Q: What are the target and the starting binder?

A: The target is a heavy-metal-associated domain-containing protein from the Terrabacteria group, possibly just one domain of it: MKKAIIENICCEGCAKDVKHVLENIYGVSSVSVSCEGGYALFDGFVSTEVIKSALADEGYRLVDIVKHRES

The binder is an antibody Fv: VH: EVQLQQSGPGLVKPSQTLSLTCAISGDSVSSTDAIWNWIRQSPSRGLEWLGRTFYIRRWQNDYAVSVKSRITINPDTSKNQFSLQLNSVTPEDTAVYYCARRPRDYSSDPPVRALDVWGQGTMVTVSS VL: QAVVTQPASVSGSPGQSITISCTGTSSNIGNYNFVSWYQQHPGKAPKLIIYEVSKRPSGISYRFSGSKSGNTASLTISGLQAEDEANYYCSSIIFGASFGGGTKVTVL

Computed backbone of the complex, before any changes:
Amino acid sequence: MKKAIIENICCEGCAKDVKHVLENIYGVSSVSVSCEGGYALFDGFVSTEVIKSALADEGYRLVDIVKHRES
Amino acid sequence: EVQLQQSGPGLVKPSQTLSLTCAISGDSVSSTDAIWNWIRQSPSRGLEWLGRTFYIRRWQNDYAVSVKSRITINPDTSKNQFSLQLNSVTPEDTAVYYCARRPRDYSSDPPVRALDVWGQGTMVTVSS
Amino acid sequence: QAVVTQPASVSGSPGQSITISCTGTSSNIGNYNFVSWYQQHPGKAPKLIIYEVSKRPSGISYRFSGSKSGNTASLTISGLQAEDEANYYCSSIIFGASFGGGTKVTVL
């Protein structure tokens, strides 16, 4: 599982929008978004540029993608 | 029901500025649930996206590379409108110009990632 | 300028099914489900008929369906009717929008 750190997730509406955007990327699954944390969790083998482009088109800025293991 | 009503002159001389306005009813230009676009259509270029304006924490604009040096799109919240200005026009800018809404997905209705409402179109001719 | 390609024309008889292709690249079609289709009758603005590859907005006939495989999206019109005679445009809604050149559908 990976964590996308995203600027401008400011409310539950933005979190829903980010979730929908990521779910419409080929190869991305298991999407969850934390408004408070400013991140999304997902599974899949997708390039950073594909995710960055989809988020930017909705006005969100991808800061980084890191590995995540839910404890 | 959301409707978009366009206005502006249909004839513009070369080197001048094309200026169009899109009035919105049934929604707000400042809605965080919508992105406001300009598109044009000509026989030689087909449908061509020009740019957009939208509000997410602040006003943001994106412009197509082909026109970005000449284009400005501005919201007007007091009139519930958004405008297109295209500077230094040539006959190649002759087209039918459309404004269009793209909703954002805060719900399953309206459609997402699509241009769901269009203005009626404005034929603009650039000619001496 | 159009980064997606459509056939220039398709024809069919009333009651038949027709399919319009829209071919792009991984960067505008293959990587995303942001394909939409628009119907345009002469003298009118485009009208949204399919969004996110295969979804129909409220009020759009079940005769219109969409699909995608790899870098190619398709619009199928079943039970072809005279009022379906129009131009049809595919669009990839990423970095604003990219449109195909349009396909004129003729009902014979």
């Amino acid at each position: 599982m990976k964590k996308a750190i995203i600027e401008n997730i400011c409310c539950e509406g933005c979190a829903k929008d980010v979730k929908h955007v990521l779910e419409n990327i080929y190869g991305v699954s298991s999407v969850s978004v934390s408004c408070e944390g400013g991140y999304a969790l997902f599974d899949g083998f997708v390039s950073t540029e594909v995710i960055k482009s989809a988020l930017a088109d909705e006005g969100y800025r991808l800061v980084d993608i890191v590995k995540h293991r839910e404890s | 029901e959301v409707q978009l009503q366009q206005s502006g002159p249909g004839l513009v001389k070369p080197s001048q500025t094309l200026s169009l306005t899109c009035a919105i009813s049934g929604d707000s230009v400042s809605s965080t649930d919508a992105i406001w676009n300009w598109i044009r259509q000509s026989p030689s270029r087909g449908l061509e996206w020009l740019g957009r304006t939208f509000y997410i924490r602040r006003w943001q604009n994106d412009y197509a590379v082909s026109v970005k040096s000449r284009i400005t799109i501005n919201p007007d919240t007091s009139k519930n409108q958004f405008s297109l200005q295209l500077n230094s026009v040539t006959p190649e800018d002759t087209a039918v110009y459309y404004c269009a809404r793209r909703p954002r997905d805060y719900s399953s209705d309206p459609p997402v990632r699509a241009l769901d409402v269009w203005g009626q179109g404005t034929m603009v001719t650039v000619s001496s | 300028q159009a980064v997606v390609t459509q056939p220039a024309s398709v024809s069919g008889s009333p009651g038949q099914s027709i399919t319009i292709s829209c071919t792009g690249t991984s960067s505008n079609i293959g990587n995303y489900n942001f394909v939409s289709w628009y119907q345009q009758h002469p003298g009118k603005a485009p009208k949204l008929i399919i969004y996110e590859v295969s979804k129909r907005p409220s009020g759009i006939s079940y005769r219109f369906s969409g699909s995608k495989s790899g870098n190619t999206a398709s619009l199928t019109i079943s039970g072809l009717q005279a009022e379906d005679e129009a131009n049809y445009y595919c669009s990839s809604i990423i970095f604003g929008a990219s449109f195909g050149g349009g396909t004129k559908v003729t009902v014979l």

Q: Where do they meet?

A: The site spans helical residues from G13 to N24 and from E49 to E58, with loop residues around N8, Y26 and Y60. It includes the acidic D17, D57 and E58. Binder residues carry H: or L: for heavy or light chain, target residues have no prefix, and numbering is sequential along each chain. Every structure and outcome here is computed, not measured. Each design is compared with the reference, the best so far, initially the starting Fv.

Q: What does H:Y106D do?

A: It makes a far poorer predicted binder. In CDR-H3, the tyrosine lies against G13 and D17, whereas the aspartate design cannot be placed reliably. Losing the ring and bringing a negative charge near D17 may both contribute.

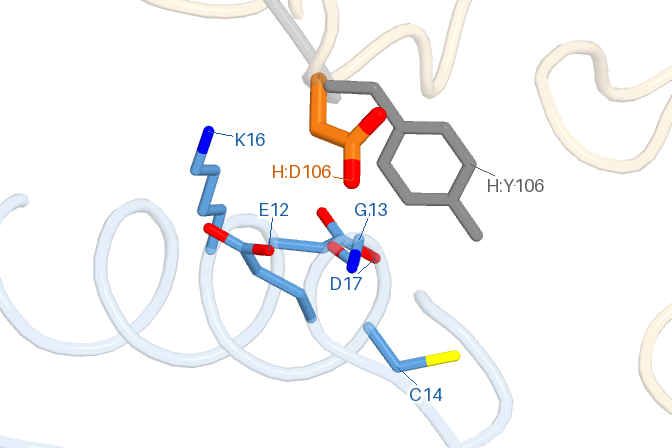
H:Y106D near G13 and D17, with the old side chain gray, the new one orange and target residues blue. In every panel, a dashed line is a polar contact in that particular model; a bond that most other predictions lack is treated as absent in the text.

Q: And L:F34M, in CDR-L1?

A: It is predicted to be neutral, so the reference stays. Methionine touches N24 as phenylalanine does, suggesting that this contact needs no aromatic ring.

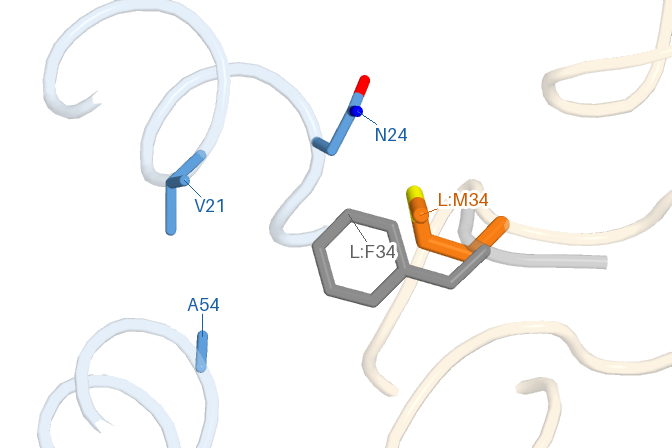
L:F34M with V21, N24 and A54.

Q: How does L:F95W fare?

A: It ranks lower and is dropped. This CDR-L3 position keeps its S53 contact and backbone hydrogen bond to D57, and tryptophan also reaches A56. However, H:D105 loses touch with H20, so the larger ring may disturb the fit elsewhere.

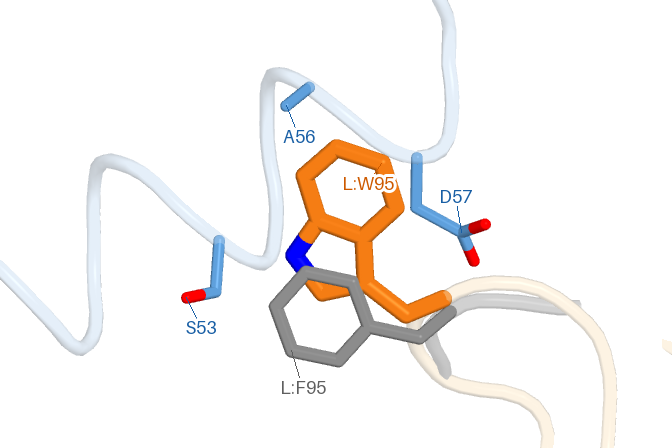
L:F95W with S53, A56 and D57.

Q: What about L:N33I?

A: The modelled interface deteriorates sharply. The CDR-L1 asparagine rests against N24, and their backbones share a hydrogen bond. With isoleucine, no dependable arrangement emerges. That bond does not use the side chain, so asparagine may help by shaping the loop or by suiting its polar neighbour.

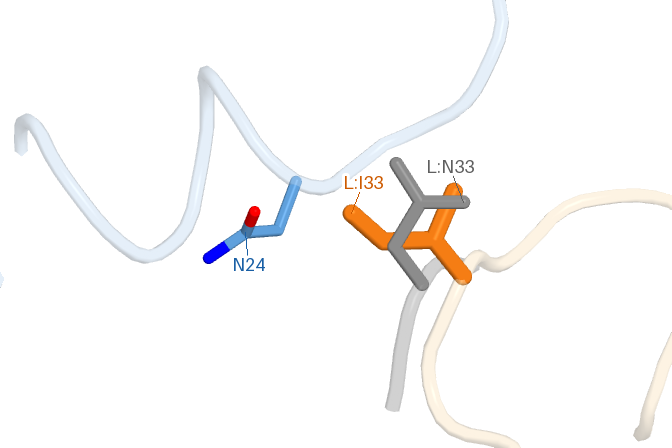
L:N33I beside N24.

Q: What happens with H:R52W, in CDR-H2?

A: It ranks about level and is not kept. Arginine forms a salt bridge with D57 and a hydrogen bond to its backbone, while tryptophan simply leans against it. New contacts, including H:F54 with E58 and L:E52 with N24, may offset the loss.

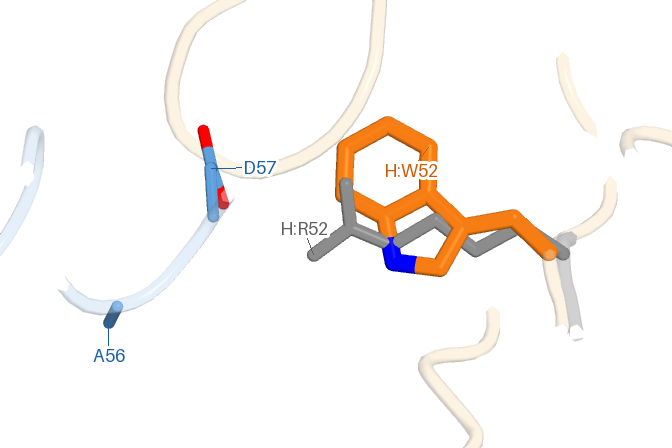
H:R52W with A56 and D57.

Q: And L:N33L?

A: It is predicted to be strongly deleterious. In place of asparagine's contacts with N24, there is again no trustworthy model of the complex. Leucine lacks isoleucine's branch next to the backbone, so that branching alone is unlikely to be the problem.

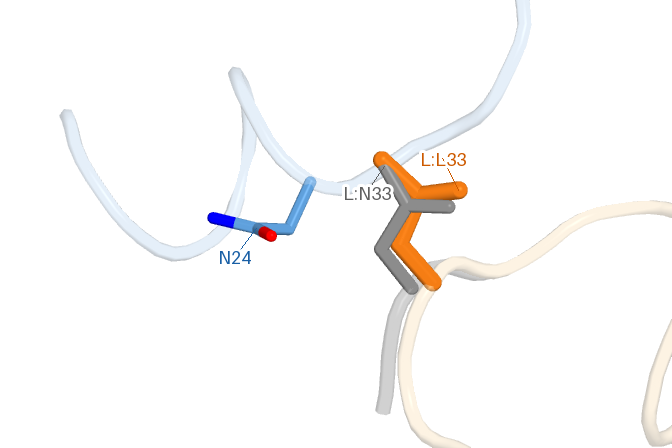
L:N33L beside N24.

Q: What does H:S31I do in CDR-H1?

A: It gives a better predicted binder and becomes the reference. Neither residue touches the target consistently. Elsewhere, H:I56 gains contact with Y60 and L:F95 with D57, while H:R102 and L:G96 lose their bonds to D57. The effect may be indirect, and the contacts do not clearly explain it.

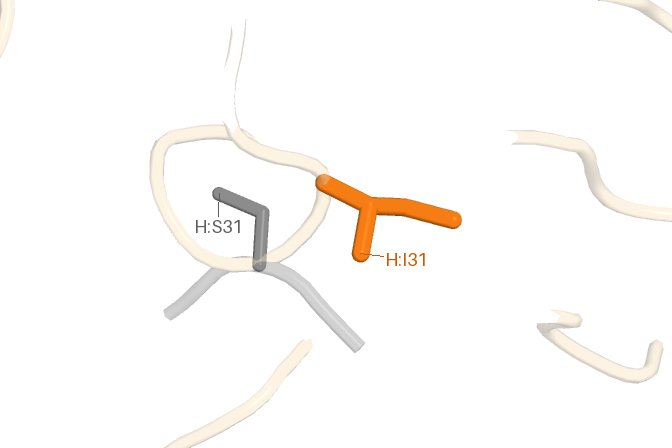
H:S31I, with no target residue close enough to draw.

Q: How does L:N33V compare?

A: It ranks far lower and is discarded. Valine loses asparagine's hold on N24, and the binder shifts, rearranging the CDR-H2 contacts around N8 and E58 to Y60. Even a smaller hydrophobic side chain seems unable to stand in for asparagine.

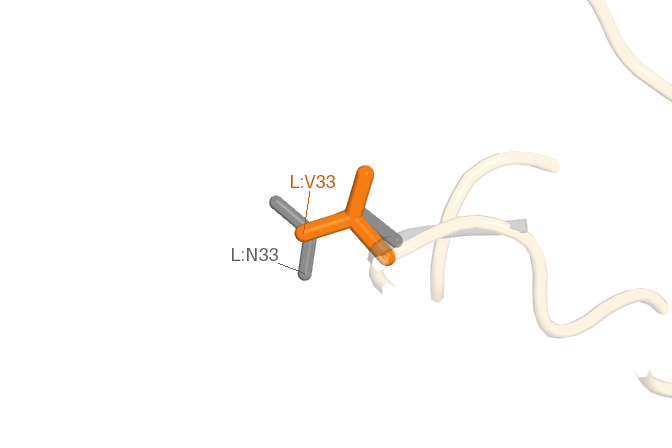
L:N33V, with the old binder laid onto the new pose and no target residue close enough to draw.

Q: What about H:F54E?

A: This is a much poorer predicted binder. The CDR-H2 phenylalanine only grazes E58 and G59, yet with glutamate the complex cannot be modelled with confidence. Repulsion from E58 is plausible, as is the loss of a ring that supports the loop.

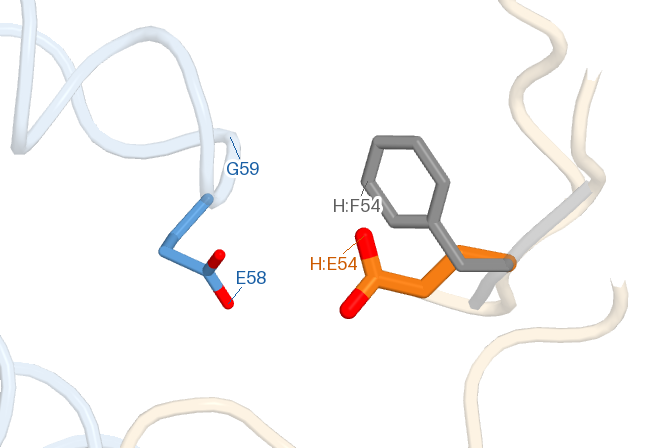
H:F54E near E58 and G59, with the variant laid onto the earlier design's pose.

Q: And L:I93R, in CDR-L3?

A: The modelled interface improves, and the swap joins the reference. Isoleucine hardly reaches D57, whereas arginine forms a salt bridge with it. H:R52 and H:R113 give up their own bridges to D57, and CDR-H2 settles differently against N8, A56 and G59. Arginine suits this acidic patch, but the gain could also come from removing isoleucine or from the wider rearrangement.

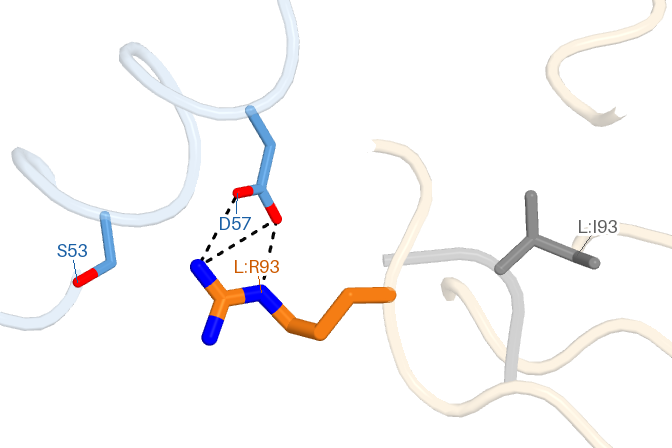
L:I93R with S53 and D57.

Q: What does L:E52H do?

A: It is predicted to be deleterious, so glutamate stays. In CDR-L2, glutamate touches H20 and hydrogen-bonds to it, while histidine only brushes H20 and N24. The carboxylate appears to be the better partner for the target's histidine, and gains elsewhere do not compensate.

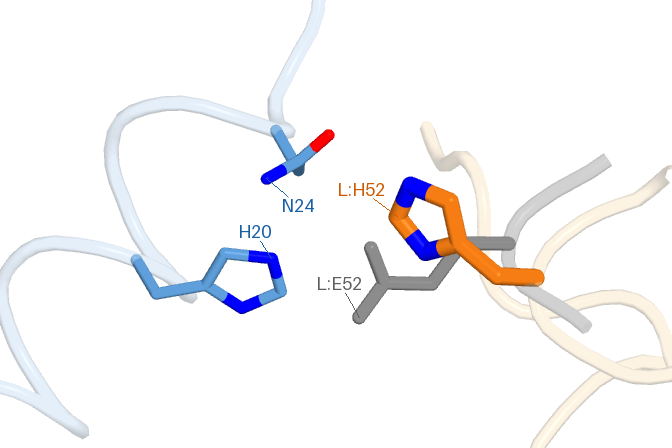
L:E52H with H20 and N24.

Q: How about H:R52K?

A: It ranks higher and is carried forward. In the reference, arginine hydrogen-bonds to the backbones of A56 and D57. Lysine keeps the D57 bond and restores the salt bridge. L:R93 now pairs with E58 and L:G96 bonds to D57 again, although the acidic H:D62 comes close to D57. Since tryptophan is neutral in an earlier design, lysine's advantage probably lies in fit rather than charge alone.

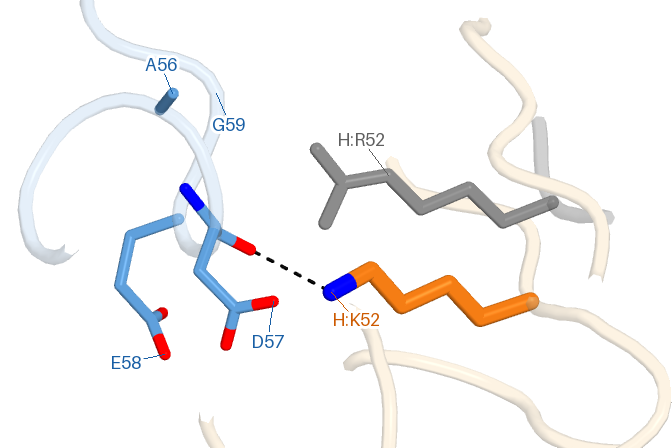
H:R52K with A56, D57, E58 and G59.

Q: And H:I56Y, in the same loop?

A: The modelled interface deteriorates badly, and the swap is left behind. Isoleucine nestles against N8, G59 and Y60. Tyrosine keeps the G59 and Y60 contacts and hydrogen-bonds to the backbone of N8, while H:R57 loses C10. The ring may be too bulky, but the contacts do not account for so large a drop.

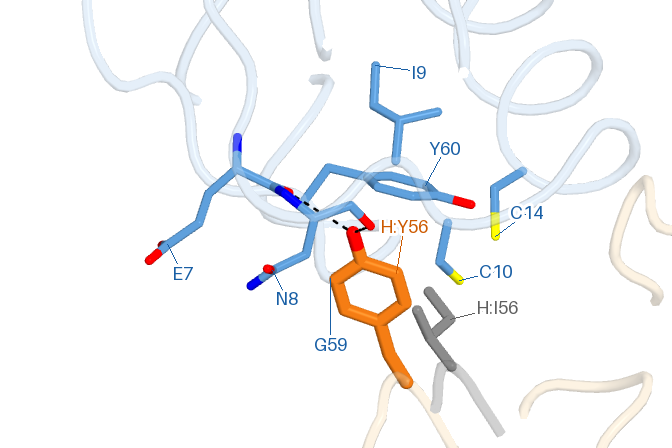
H:I56Y with N8, C10, G59 and Y60.

Q: What happens with H:R113T?

A: The ranking hardly moves, and the reference is unchanged. This CDR-H3 arginine forms a salt bridge with D17 and a hydrogen bond with H20, whereas threonine only skims H20. H:R104 gains bonds to E58, which may make up the difference.

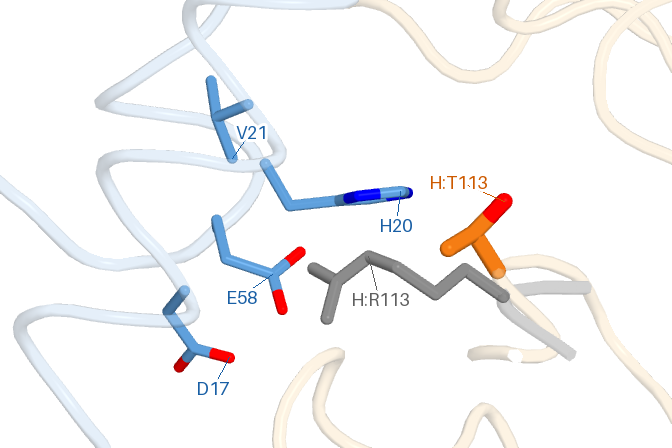
H:R113T with D17, H20, V21 and E58.

Q: What about L:R93G?

A: It is predicted to be neutral, so arginine stays. Glycine loses the E58 salt bridge and scarcely meets D57, but H:R113 bridges to D57 and H:R104 bonds to the backbone of E58. Nearby arginines seem able to cover for it, which argues against crediting the earlier gain solely to a salt bridge.

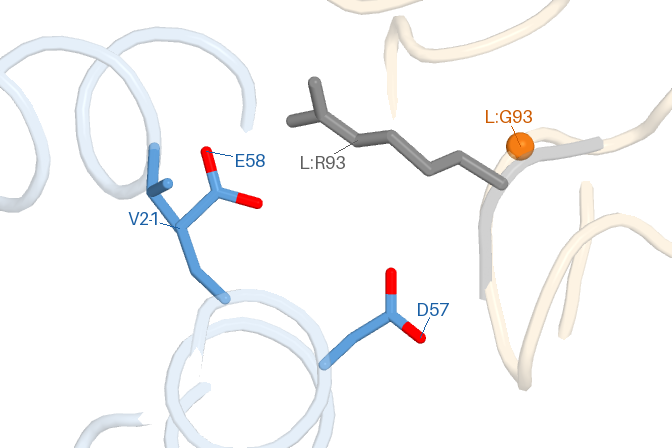
L:R93G with V21, D57 and E58.

Q: And H:R102S?

A: It ranks much lower and is not adopted. The CDR-H3 arginine pairs with E58, while serine makes no lasting contact. H:K52 also loses its bridge to D57, and H:R113 its hydrogen bond to H20. This arginine may therefore organise the surrounding interface as well as supply charge.

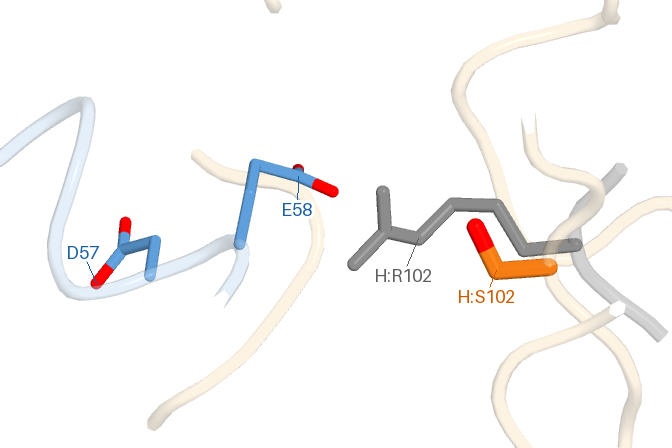
H:R102S with D57 and E58.

Q: Which design is best overall?

A: The one combining H:S31I, L:I93R and H:R52K. It is a far better predicted binder than the start, with a confidently modelled interface: VH: EVQLQQSGPGLVKPSQTLSLTCAISGDSVSITDAIWNWIRQSPSRGLEWLGKTFYIRRWQNDYAVSVKSRITINPDTSKNQFSLQLNSVTPEDTAVYYCARRPRDYSSDPPVRALDVWGQGTMVTVSS VL: QAVVTQPASVSGSPGQSITISCTGTSSNIGNYNFVSWYQQHPGKAPKLIIYEVSKRPSGISYRFSGSKSGNTASLTISGLQAEDEANYYCSSRIFGASFGGGTKVTVL

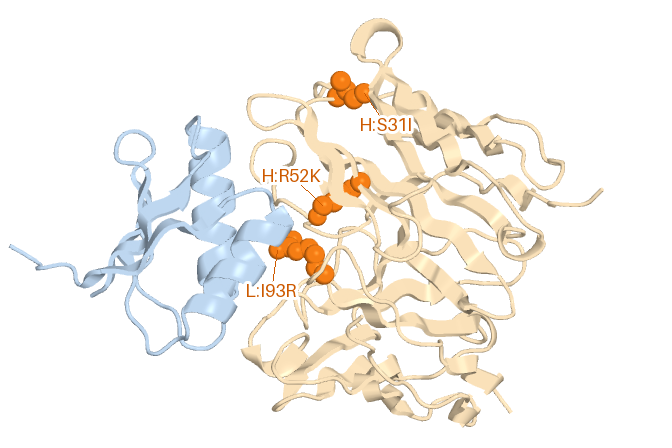
The whole final complex, with the target pale blue, the binder pale orange and side chains that differ from the start as orange spheres.

Q: What does this target want from a binder?

A: The predictions favor positive side chains facing D57 and E58, especially arginine at H:102 and lysine at H:52. H:R104 links D17 and Y60, though no swap tests it. The arginines at H:113 and L:93 each appear individually replaceable.

Around that charged centre, they favor tyrosine at H:106 against G13, phenylalanine at H:54 by G59, and isoleucine at H:56 among N8, G59 and Y60. Isoleucine at H:31 helps without direct contact. On the light chain, they favor asparagine at L:33 beside N24 and glutamate at L:52 for H20, while L:34 accepts phenylalanine or methionine. L:N31 and L:Y32, also untested, cover the patch around I25, Y26 and V50.

The changes to avoid, by these predictions, are acidic residues at H:54 or H:106, aliphatic ones at L:33, larger aromatic side chains at H:56 or L:95, histidine at L:52, and shortening H:R102 to serine.